# Mutating a minibinder against glutamate-1-semialdehyde 2,1-aminomutase

The target was glutamate-1-semialdehyde 2,1-aminomutase from Cryptococcus neoformans var. grubii, possibly a single domain of it.

Target sequence: MKKFDAREEGAISHGRTFNNSPLTMVAGATAMERILTEDALKNLNALGDWMKEEINKMFTSDESPFLMTGLGSINQFHCTLSSNQNQVLDLLFFNLLERGFWITERGLVSLSFAMTEEDVQRFIVASVEATQKVKATLK

Starting minibinder, 66 residues: PSLEELIRRSARRAAESLRRRAREEGDEDWLPIALEAIRSMRGYRMELAIYRSPEGRERLNALGAN

Co-folded model of the target and the binder:
Amino acid sequence: MKKFDAREEGAISHGRTFNNSPLTMVAGATAMERILTEDALKNLNALGDWMKEEINKMFTSDESPFLMTGLGSINQFHCTLSSNQNQVLDLLFFNLLERGFWITERGLVSLSFAMTEEDVQRFIVASVEATQKVKATLK
Amino acid sequence: PSLEELIRRSARRAAESLRRRAREEGDEDWLPIALEAIRSMRGYRMELAIYRSPEGRERLNALGAN
Repeated sequence: MKKFDAREEGAISHGRTFNNSPLTMVAGATAMERILTEDALKNLNALGDWMKEEINKMFTSDESPFLMTGLGSINQFHCTLSSNQNQVLDLLFFNLLERGFWITERGLVSLSFAMTEEDVQRFIVASVEATQKVKATLK
Repeated sequence: PSLEELIRRSARRAAESLRRRAREEGDEDWLPIALEAIRSMRGYRMELAIYRSPEGRERLNALGAN
């Protein structure tokens, strides 16, 4: 559980308080922050679209019981089976969590600005492995 | 085994993996939160880590050049 107190105002977080200082927050967005946000959002959306395309190629190849939809950085796993879709998505959630990726129980994937192409490649691999495991588990 | 039991087994494996990862990599950031989420089985969210380092910013800019 996260609490805010005077000791917690960024001074404790990794010793890098200048990124989260109260003065920065009070000052609002700078021109540099706005430029980085626009470029970062464009890159993040392109990364998300690429992730979805790669994952769906593998799902087609594997005849996976999953499909990914979405636009840009926000994507959604769907179970394509005719029943038990939510329980099958629960299996996927825990299988991804076991592999170090914590998505929502409903299959929502929201990329963050901290993610690199390498991180997304690792997520693609984990997603293919997790969905293959779920498919095998259902047999 | 029932689908519910298969889900519980998967949850146990995930919890074991998170505990092992926290032990091997030092102090965990998300371990107590992840364990609580596993116990509830529902109504939980996951947010991927946010990267705020200068290296992360350079990578975001490089992706934007494509």

The site centred on a target helix carrying hydrophobic Leu91, Phe93, Phe94 and Leu97 between acidic Asp90 and Glu98, followed by a loop bearing Trp102 and Glu105. The starting binder met it with its first two helices.

All structures and outcomes here were predicted by computer, and none was verified experimentally. Each candidate was made by mutating the parent, the best binder up to that point, and was compared with it.

1. With Arg21 changed to Glu in helix 1, the binder was predicted to bind less strongly. The arginine had hydrogen-bonded to the backbone of target Glu98 and rested against target Arg99, whereas the glutamate found no lasting partner and the binder docked differently. Glutamate cannot donate that bond, which may explain the loss.

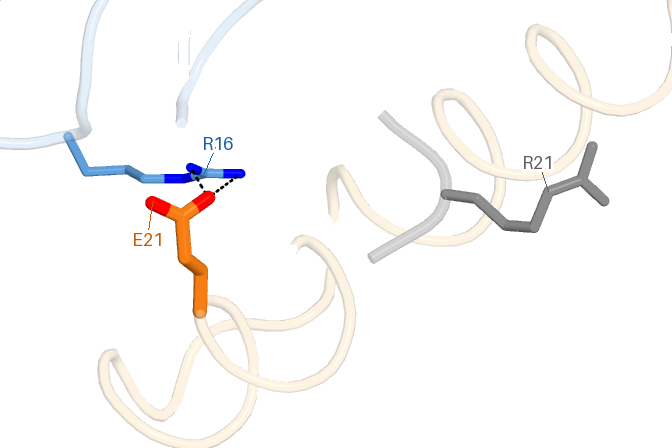
Arg21 to Glu near target Arg16, with the old binder laid onto the new pose; old side chains are gray, new ones orange and target residues blue. Each close-up shows one of several predicted models, with close polar atoms joined by dashes; only those that persist from model to model count as bonds in the text.

2. The Met41 to Leu candidate kept about the same predicted affinity. This helix 2 position went from grazing target Glu105 to lying against target Phe94, but the binder moved and its Ala34 left target Trp102. One hydrophobic contact seemingly paid for another, and the parent was retained.

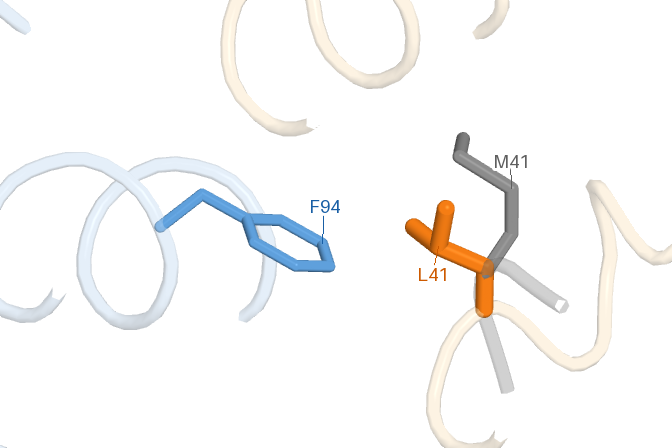
Met41 to Leu, with target Phe94.

3. Ala11 to Met, in helix 1, seemed to leave modelled affinity where it was. Both side chains met target Phe94, while a shift in position again parted binder Ala34 from target Trp102. The extra bulk brought no apparent benefit alone and was not adopted.

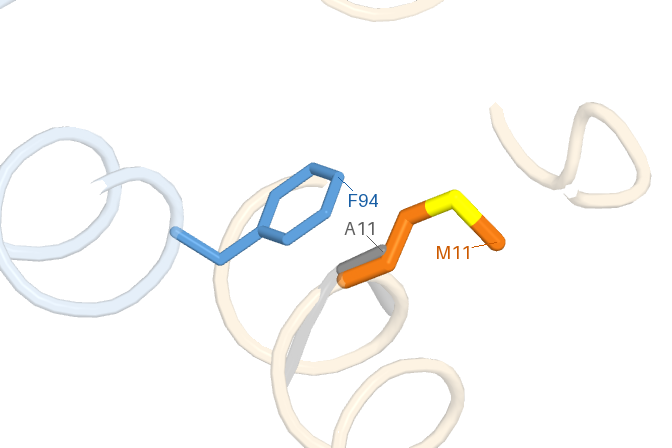
Ala11 to Met, with target Phe94.

4. When the binder took on Arg42 to Thr in helix 2, its predicted engagement was preserved. The arginine had only brushed target Glu105, while threonine settled against target Phe94 in a different binding arrangement. Its methyl group plausibly suited the ring, but the starting design remained the parent.

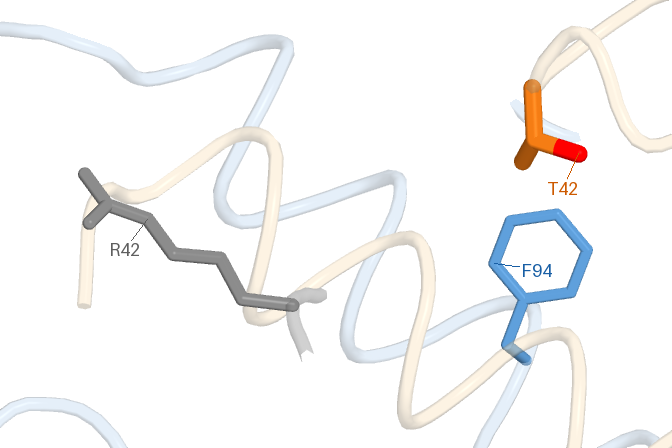
Arg42 to Thr, with target Phe94 and the old binder laid onto the new pose.

5. Together, Tyr44 to Met, Met46 to Tyr, Glu47 to Lys and Arg57 to Leu left the binder on par with the parent in predicted binding. Loop residue Tyr44 had leaned on target Glu105, and none of the new side chains, in the loop or helix 3, held onto the target. The binder shifted and its Arg13 gained a hydrogen bond to target Asn95, perhaps compensating. The set was not kept.

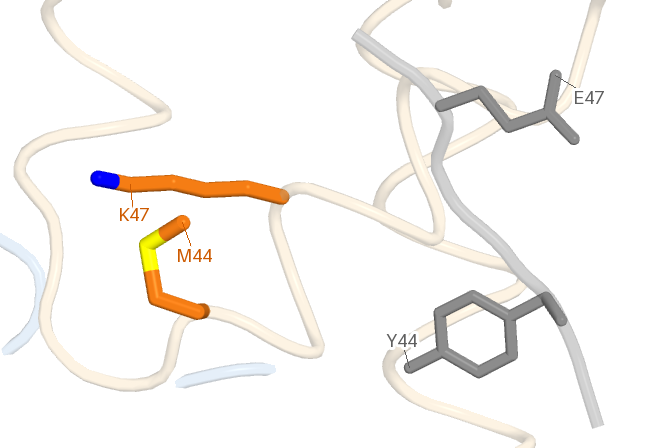
Tyr44 to Met and Glu47 to Lys, with the old binder laid onto the new pose.

6. Combining Ala11 to Met, Ala37 to Arg, Arg39 to Glu and Arg42 to Thr improved predicted affinity. In a new binding arrangement, binder Arg37 lay against target Trp102, which alanine had scarcely reached. Binder Thr42 met target Phe93 and Phe94, binder Met11 stayed on the latter, and position 39 remained outside the interface. Arginine's long, flat-ended side chain suits a tryptophan face, so fuller coverage of the aromatic patch is a plausible explanation. Met11 and Thr42 had each been neutral alone, however, and the other mutations were not isolated, so none could claim the credit. This candidate became the parent.

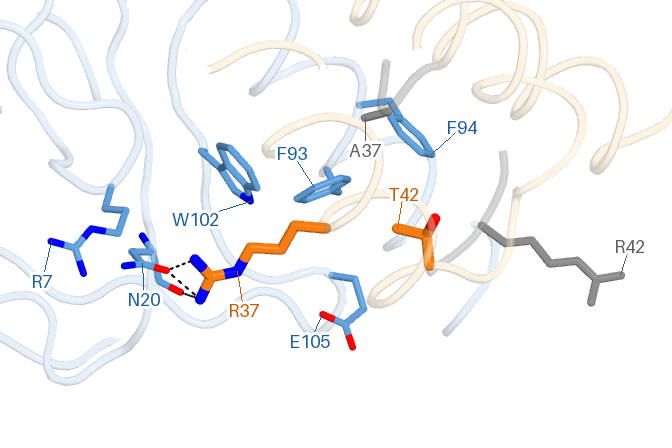
Arg42 to Thr and Ala37 to Arg, with target residues including Phe93, Phe94, Trp102 and Glu105.

7. With Glu4 to Asn, Leu6 to Gln, Ala22 to Val and Glu25 to Ser, all in helix 1, the binder was expected to bind less strongly. Its Asn4 gained a hydrogen bond to target Gln87, and its Gln6 still met target Thr137, while its Val22 and Ser25 stayed clear. Elsewhere, binder Leu18 left target Leu97, and binder Arg13 came near target Lys133. Lost hydrophobic contact and repulsion between positive charges may have outweighed the new bond.

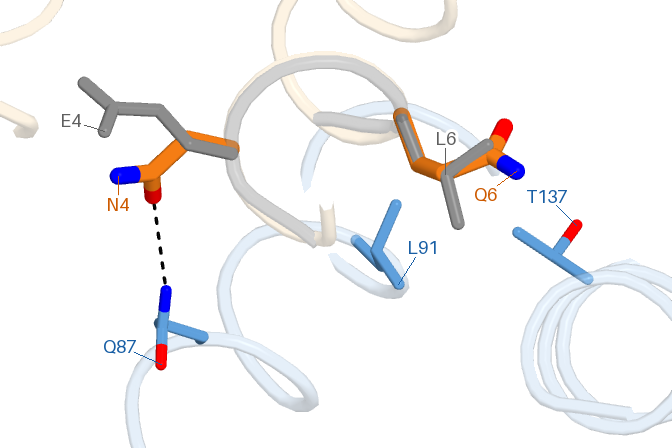
Leu6 to Gln and Glu4 to Asn, with target Gln87, Leu91 and Thr137.

8. The Tyr44 to His candidate roughly kept its computed affinity. In the parent, this loop tyrosine hydrogen-bonded to target Asp90 and lay against both it and target Phe94. Histidine maintained none of this, suggesting that these contacts contributed little. The parent kept its tyrosine.

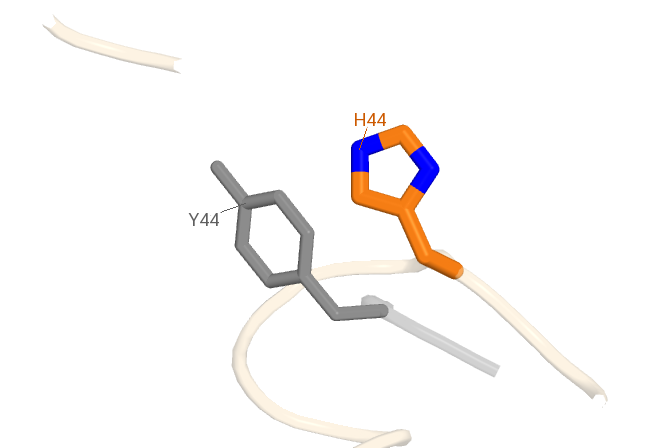
Tyr44 to His, with the old binder laid onto the new pose.

9. Ala14 to Leu, Ala22 to Lys, Trp30 to Glu and Met41 to Lys appeared to leave predicted affinity far lower. The candidate could not be placed reliably, so only the parent's contacts offered clues. Binder Ala14 had nestled among target Phe94, Leu97 and Glu98, where leucine may not fit. Binder Trp30 had touched target Phe4, and binder Met41 target Phe93, Trp102, Thr104 and Glu105, so the mutations also put charges at positions facing aromatic rings.

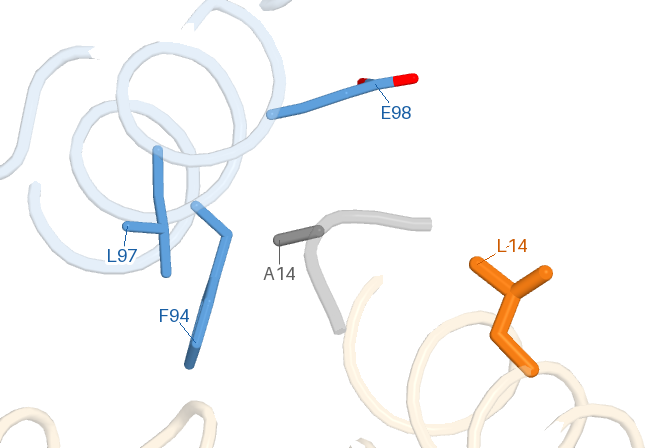
Ala14 to Leu laid onto the parent's pose, with target Phe94, Leu97 and Glu98.

10. When the binder took on Ser40 to Thr in helix 2, its modelled engagement was enhanced. Neither residue made lasting contact with the target, and binder Tyr44 lost touch with target Phe94, so the contacts did not explain the gain. Thr40 was carried forward in the new parent.

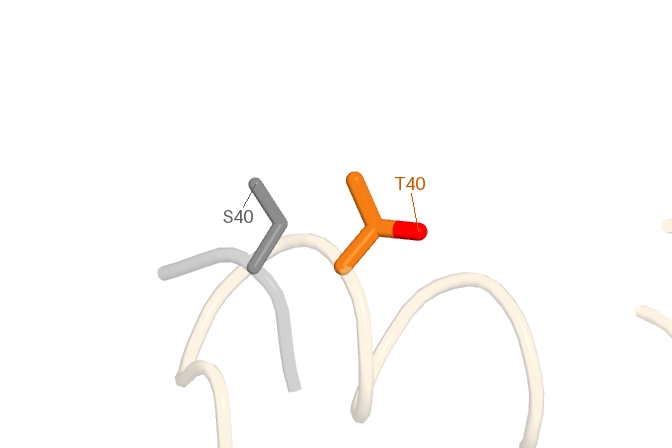
Close-up of Ser40 to Thr.

11. Ser10 to Leu, Arg13 to Gln, Ala14 to Leu and Tyr44 to Phe made the binder far inferior to the parent in predicted binding. No trustworthy complex emerged. Binder Arg13 had formed a salt bridge with target Glu98 and a hydrogen bond with target Asn95, and neutral glutamine cannot supply the bridge. Phenylalanine lacked the hydroxyl for target Asp90, and leucines at binder positions 10 and 14 may have crowded the target helix. These effects could not be separated.

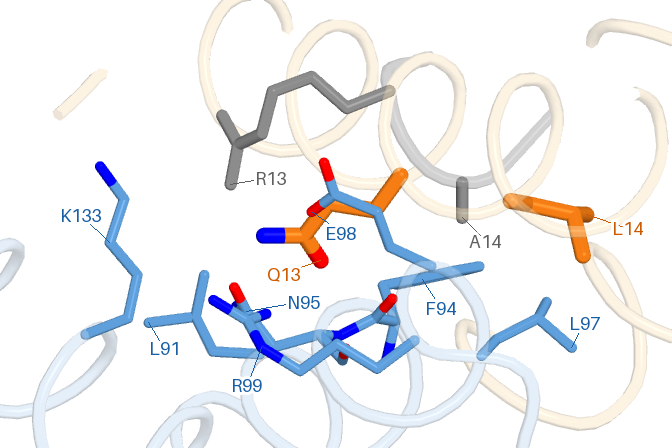
Ala14 to Leu and Arg13 to Gln laid onto the parent's pose, with target residues including Phe94, Asn95, Leu97 and Glu98.

12. Combining Leu6 to Ile, Ser17 to Thr, Met41 to Leu and Leu63 to Ile weakened predicted affinity. Binder Thr17 lacked serine's hydrogen bond to the backbone of target Glu98, and position 41 traded target Phe93 and Trp102 for target Glu105, a poor match for leucine. Binder Arg13 and Tyr44 also lost their hydrogen bonds to target Asn95 and Asp90, and binder Ile7 drew away from the latter. New contacts from binder Ile6 to target Leu91 and binder Ser10 to target Asn95 apparently did not make up the difference.

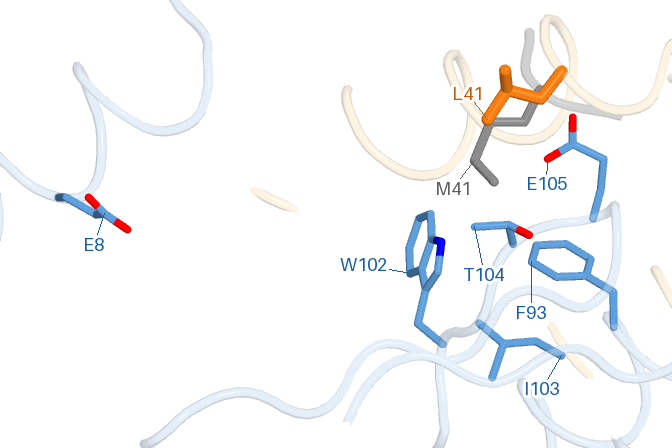
Met41 to Leu, with target residues including Phe93, Trp102 and Glu105.

13. With Leu3 to Glu, Ala14 to Val, Arg21 to Glu and Arg37 to His, the binder was predicted to bind far less strongly. Its placement became uncertain. In the parent, Leu3 had rested on target Asn84 and Gln87, and Arg37 on target Trp102, while Arg21 now only skimmed target Gly100. Branched valine in the snug position 14 was a plausible cause, though any of these changes could have contributed.

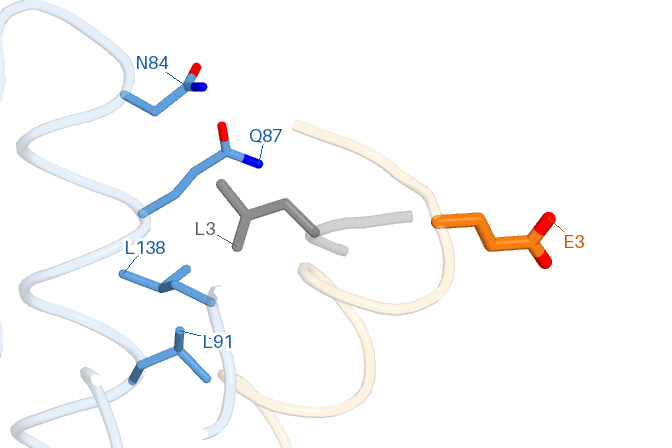
Leu3 to Glu laid onto the parent's pose, with target Asn84, Gln87, Leu91 and Leu138.

14. The candidate with Ala14 to Glu, Ser17 to Thr, Glu25 to Met and Asp29 to Trp lost much of its predicted affinity. No dependable binding arrangement was found. Binder positions 25 and 29 had been off the interface, whereas 14 and 17 both touched target Glu98. Glutamate at 14 would probably add bulk and repulsion there, and Thr17 may again have missed the backbone hydrogen bond.

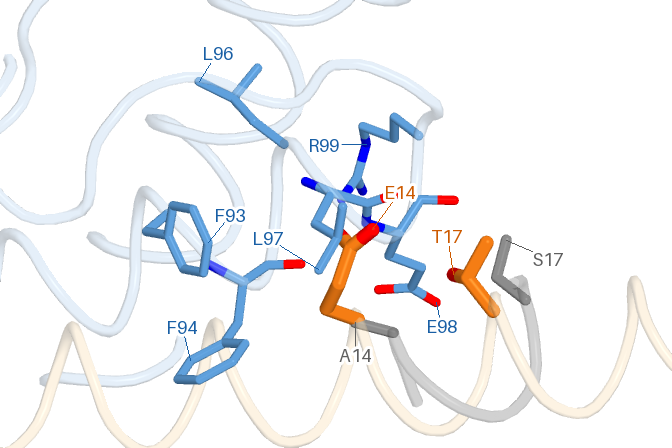
Ala14 to Glu and Ser17 to Thr laid onto the parent's pose, with target residues including Phe94, Leu97 and Glu98.

15. Leu63 to Phe, in helix 3, seemed to leave computed affinity lower. The binder moved on the target, but neither side chain engaged it consistently, so the contacts gave no explanation.

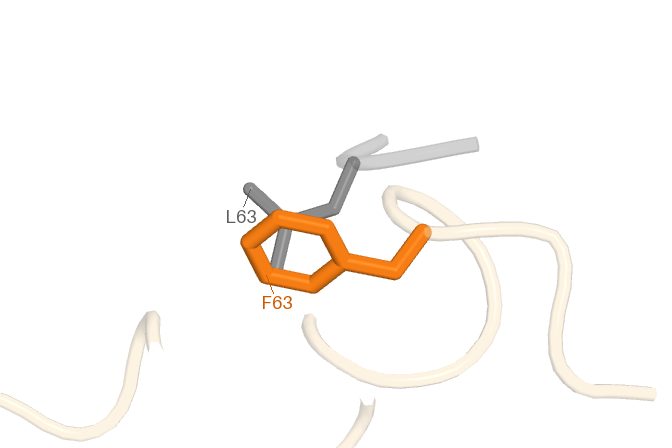
Leu63 to Phe, with the old binder laid onto the new pose.

16. When the binder took on Ala34 to Glu in helix 2, its predicted engagement was severely impaired. Alanine had fitted against target Phe4 and Trp102, and glutamate retained only the tryptophan contact. A larger, charged side chain was probably costly to bury beside these rings.

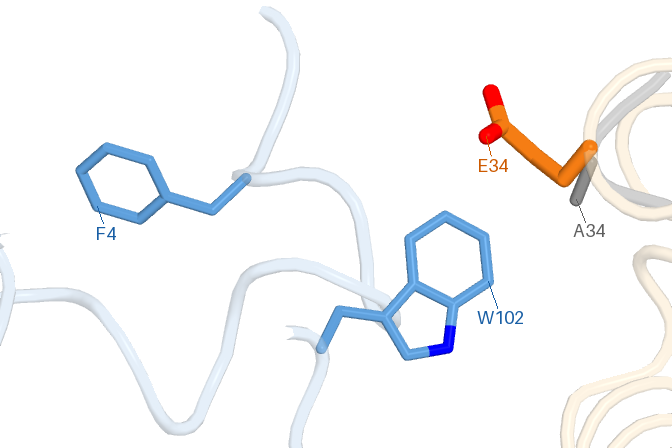
Ala34 to Glu, with target Phe4 and Trp102.

17. Leu6 to Tyr, Ile7 to His, Glu25 to Trp and Arg37 to Leu made the binder far inferior to the parent in modelled binding. Its position on the target was unresolved. Binder Ile7 had sat among target Gln87, Asp90, Leu91 and Phe94, a niche that polar histidine may fill poorly. A bulky tyrosine beside target Thr137, or losing the arginine on target Trp102, could also have mattered.

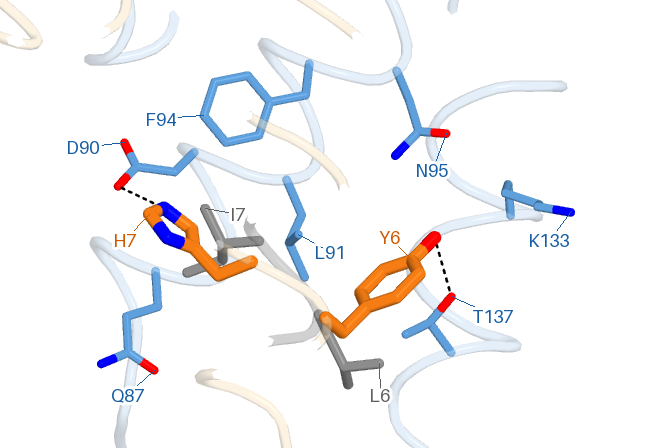
Ile7 to His and Leu6 to Tyr, with target residues including Gln87, Asp90, Leu91, Phe94 and Thr137.

The best design was candidate 10, carrying Ala11 to Met, Ala37 to Arg, Arg39 to Glu, Ser40 to Thr and Arg42 to Thr. It was predicted to bind far better than the start, with a confidently modelled interface.

Final sequence: PSLEELIRRSMRRAAESLRRRAREEGDEDWLPIALERIETMTGYRMELAIYRSPEGRERLNALGAN

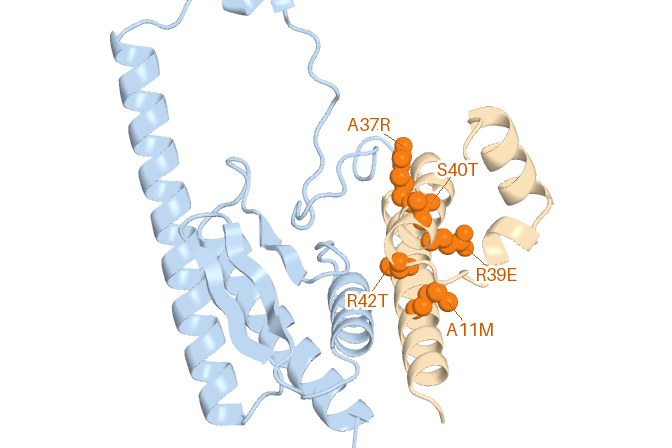
The final complex, with the target pale blue, the binder pale orange and side chains that differ from the start as orange spheres.

The predictions favored a binder that covered the target's aromatic patch and made polar contacts at its rim. On binder helix 1, that meant hydrophobic Ile7, Met11 and Leu18 along target Leu91, Phe94 and Leu97, with Leu3 and Leu6 at one end and a small Ala14 in the middle. Positive Arg13 and hydrogen-bonding Ser17 on the same helix complemented target Glu98. On binder helix 2, the favored set was a small Ala34, a long Arg37 and the nonpolar surfaces of Trp30, Ile38, Met41 and Thr42, spread over target Phe4, Phe93, Phe94 and Trp102. Binder Thr40 helped without direct contact, while binder Tyr44 appeared replaceable.

The predictions argued most directly against glutamate at binder position 34 and, less strongly, against phenylalanine at 63 or, in the starting design, glutamate at 21. Every candidate that enlarged binder Ala14 fared far worse, although each carried other mutations too. Added hydrogen bonds brought no predicted gain when hydrophobic contacts were lost alongside them.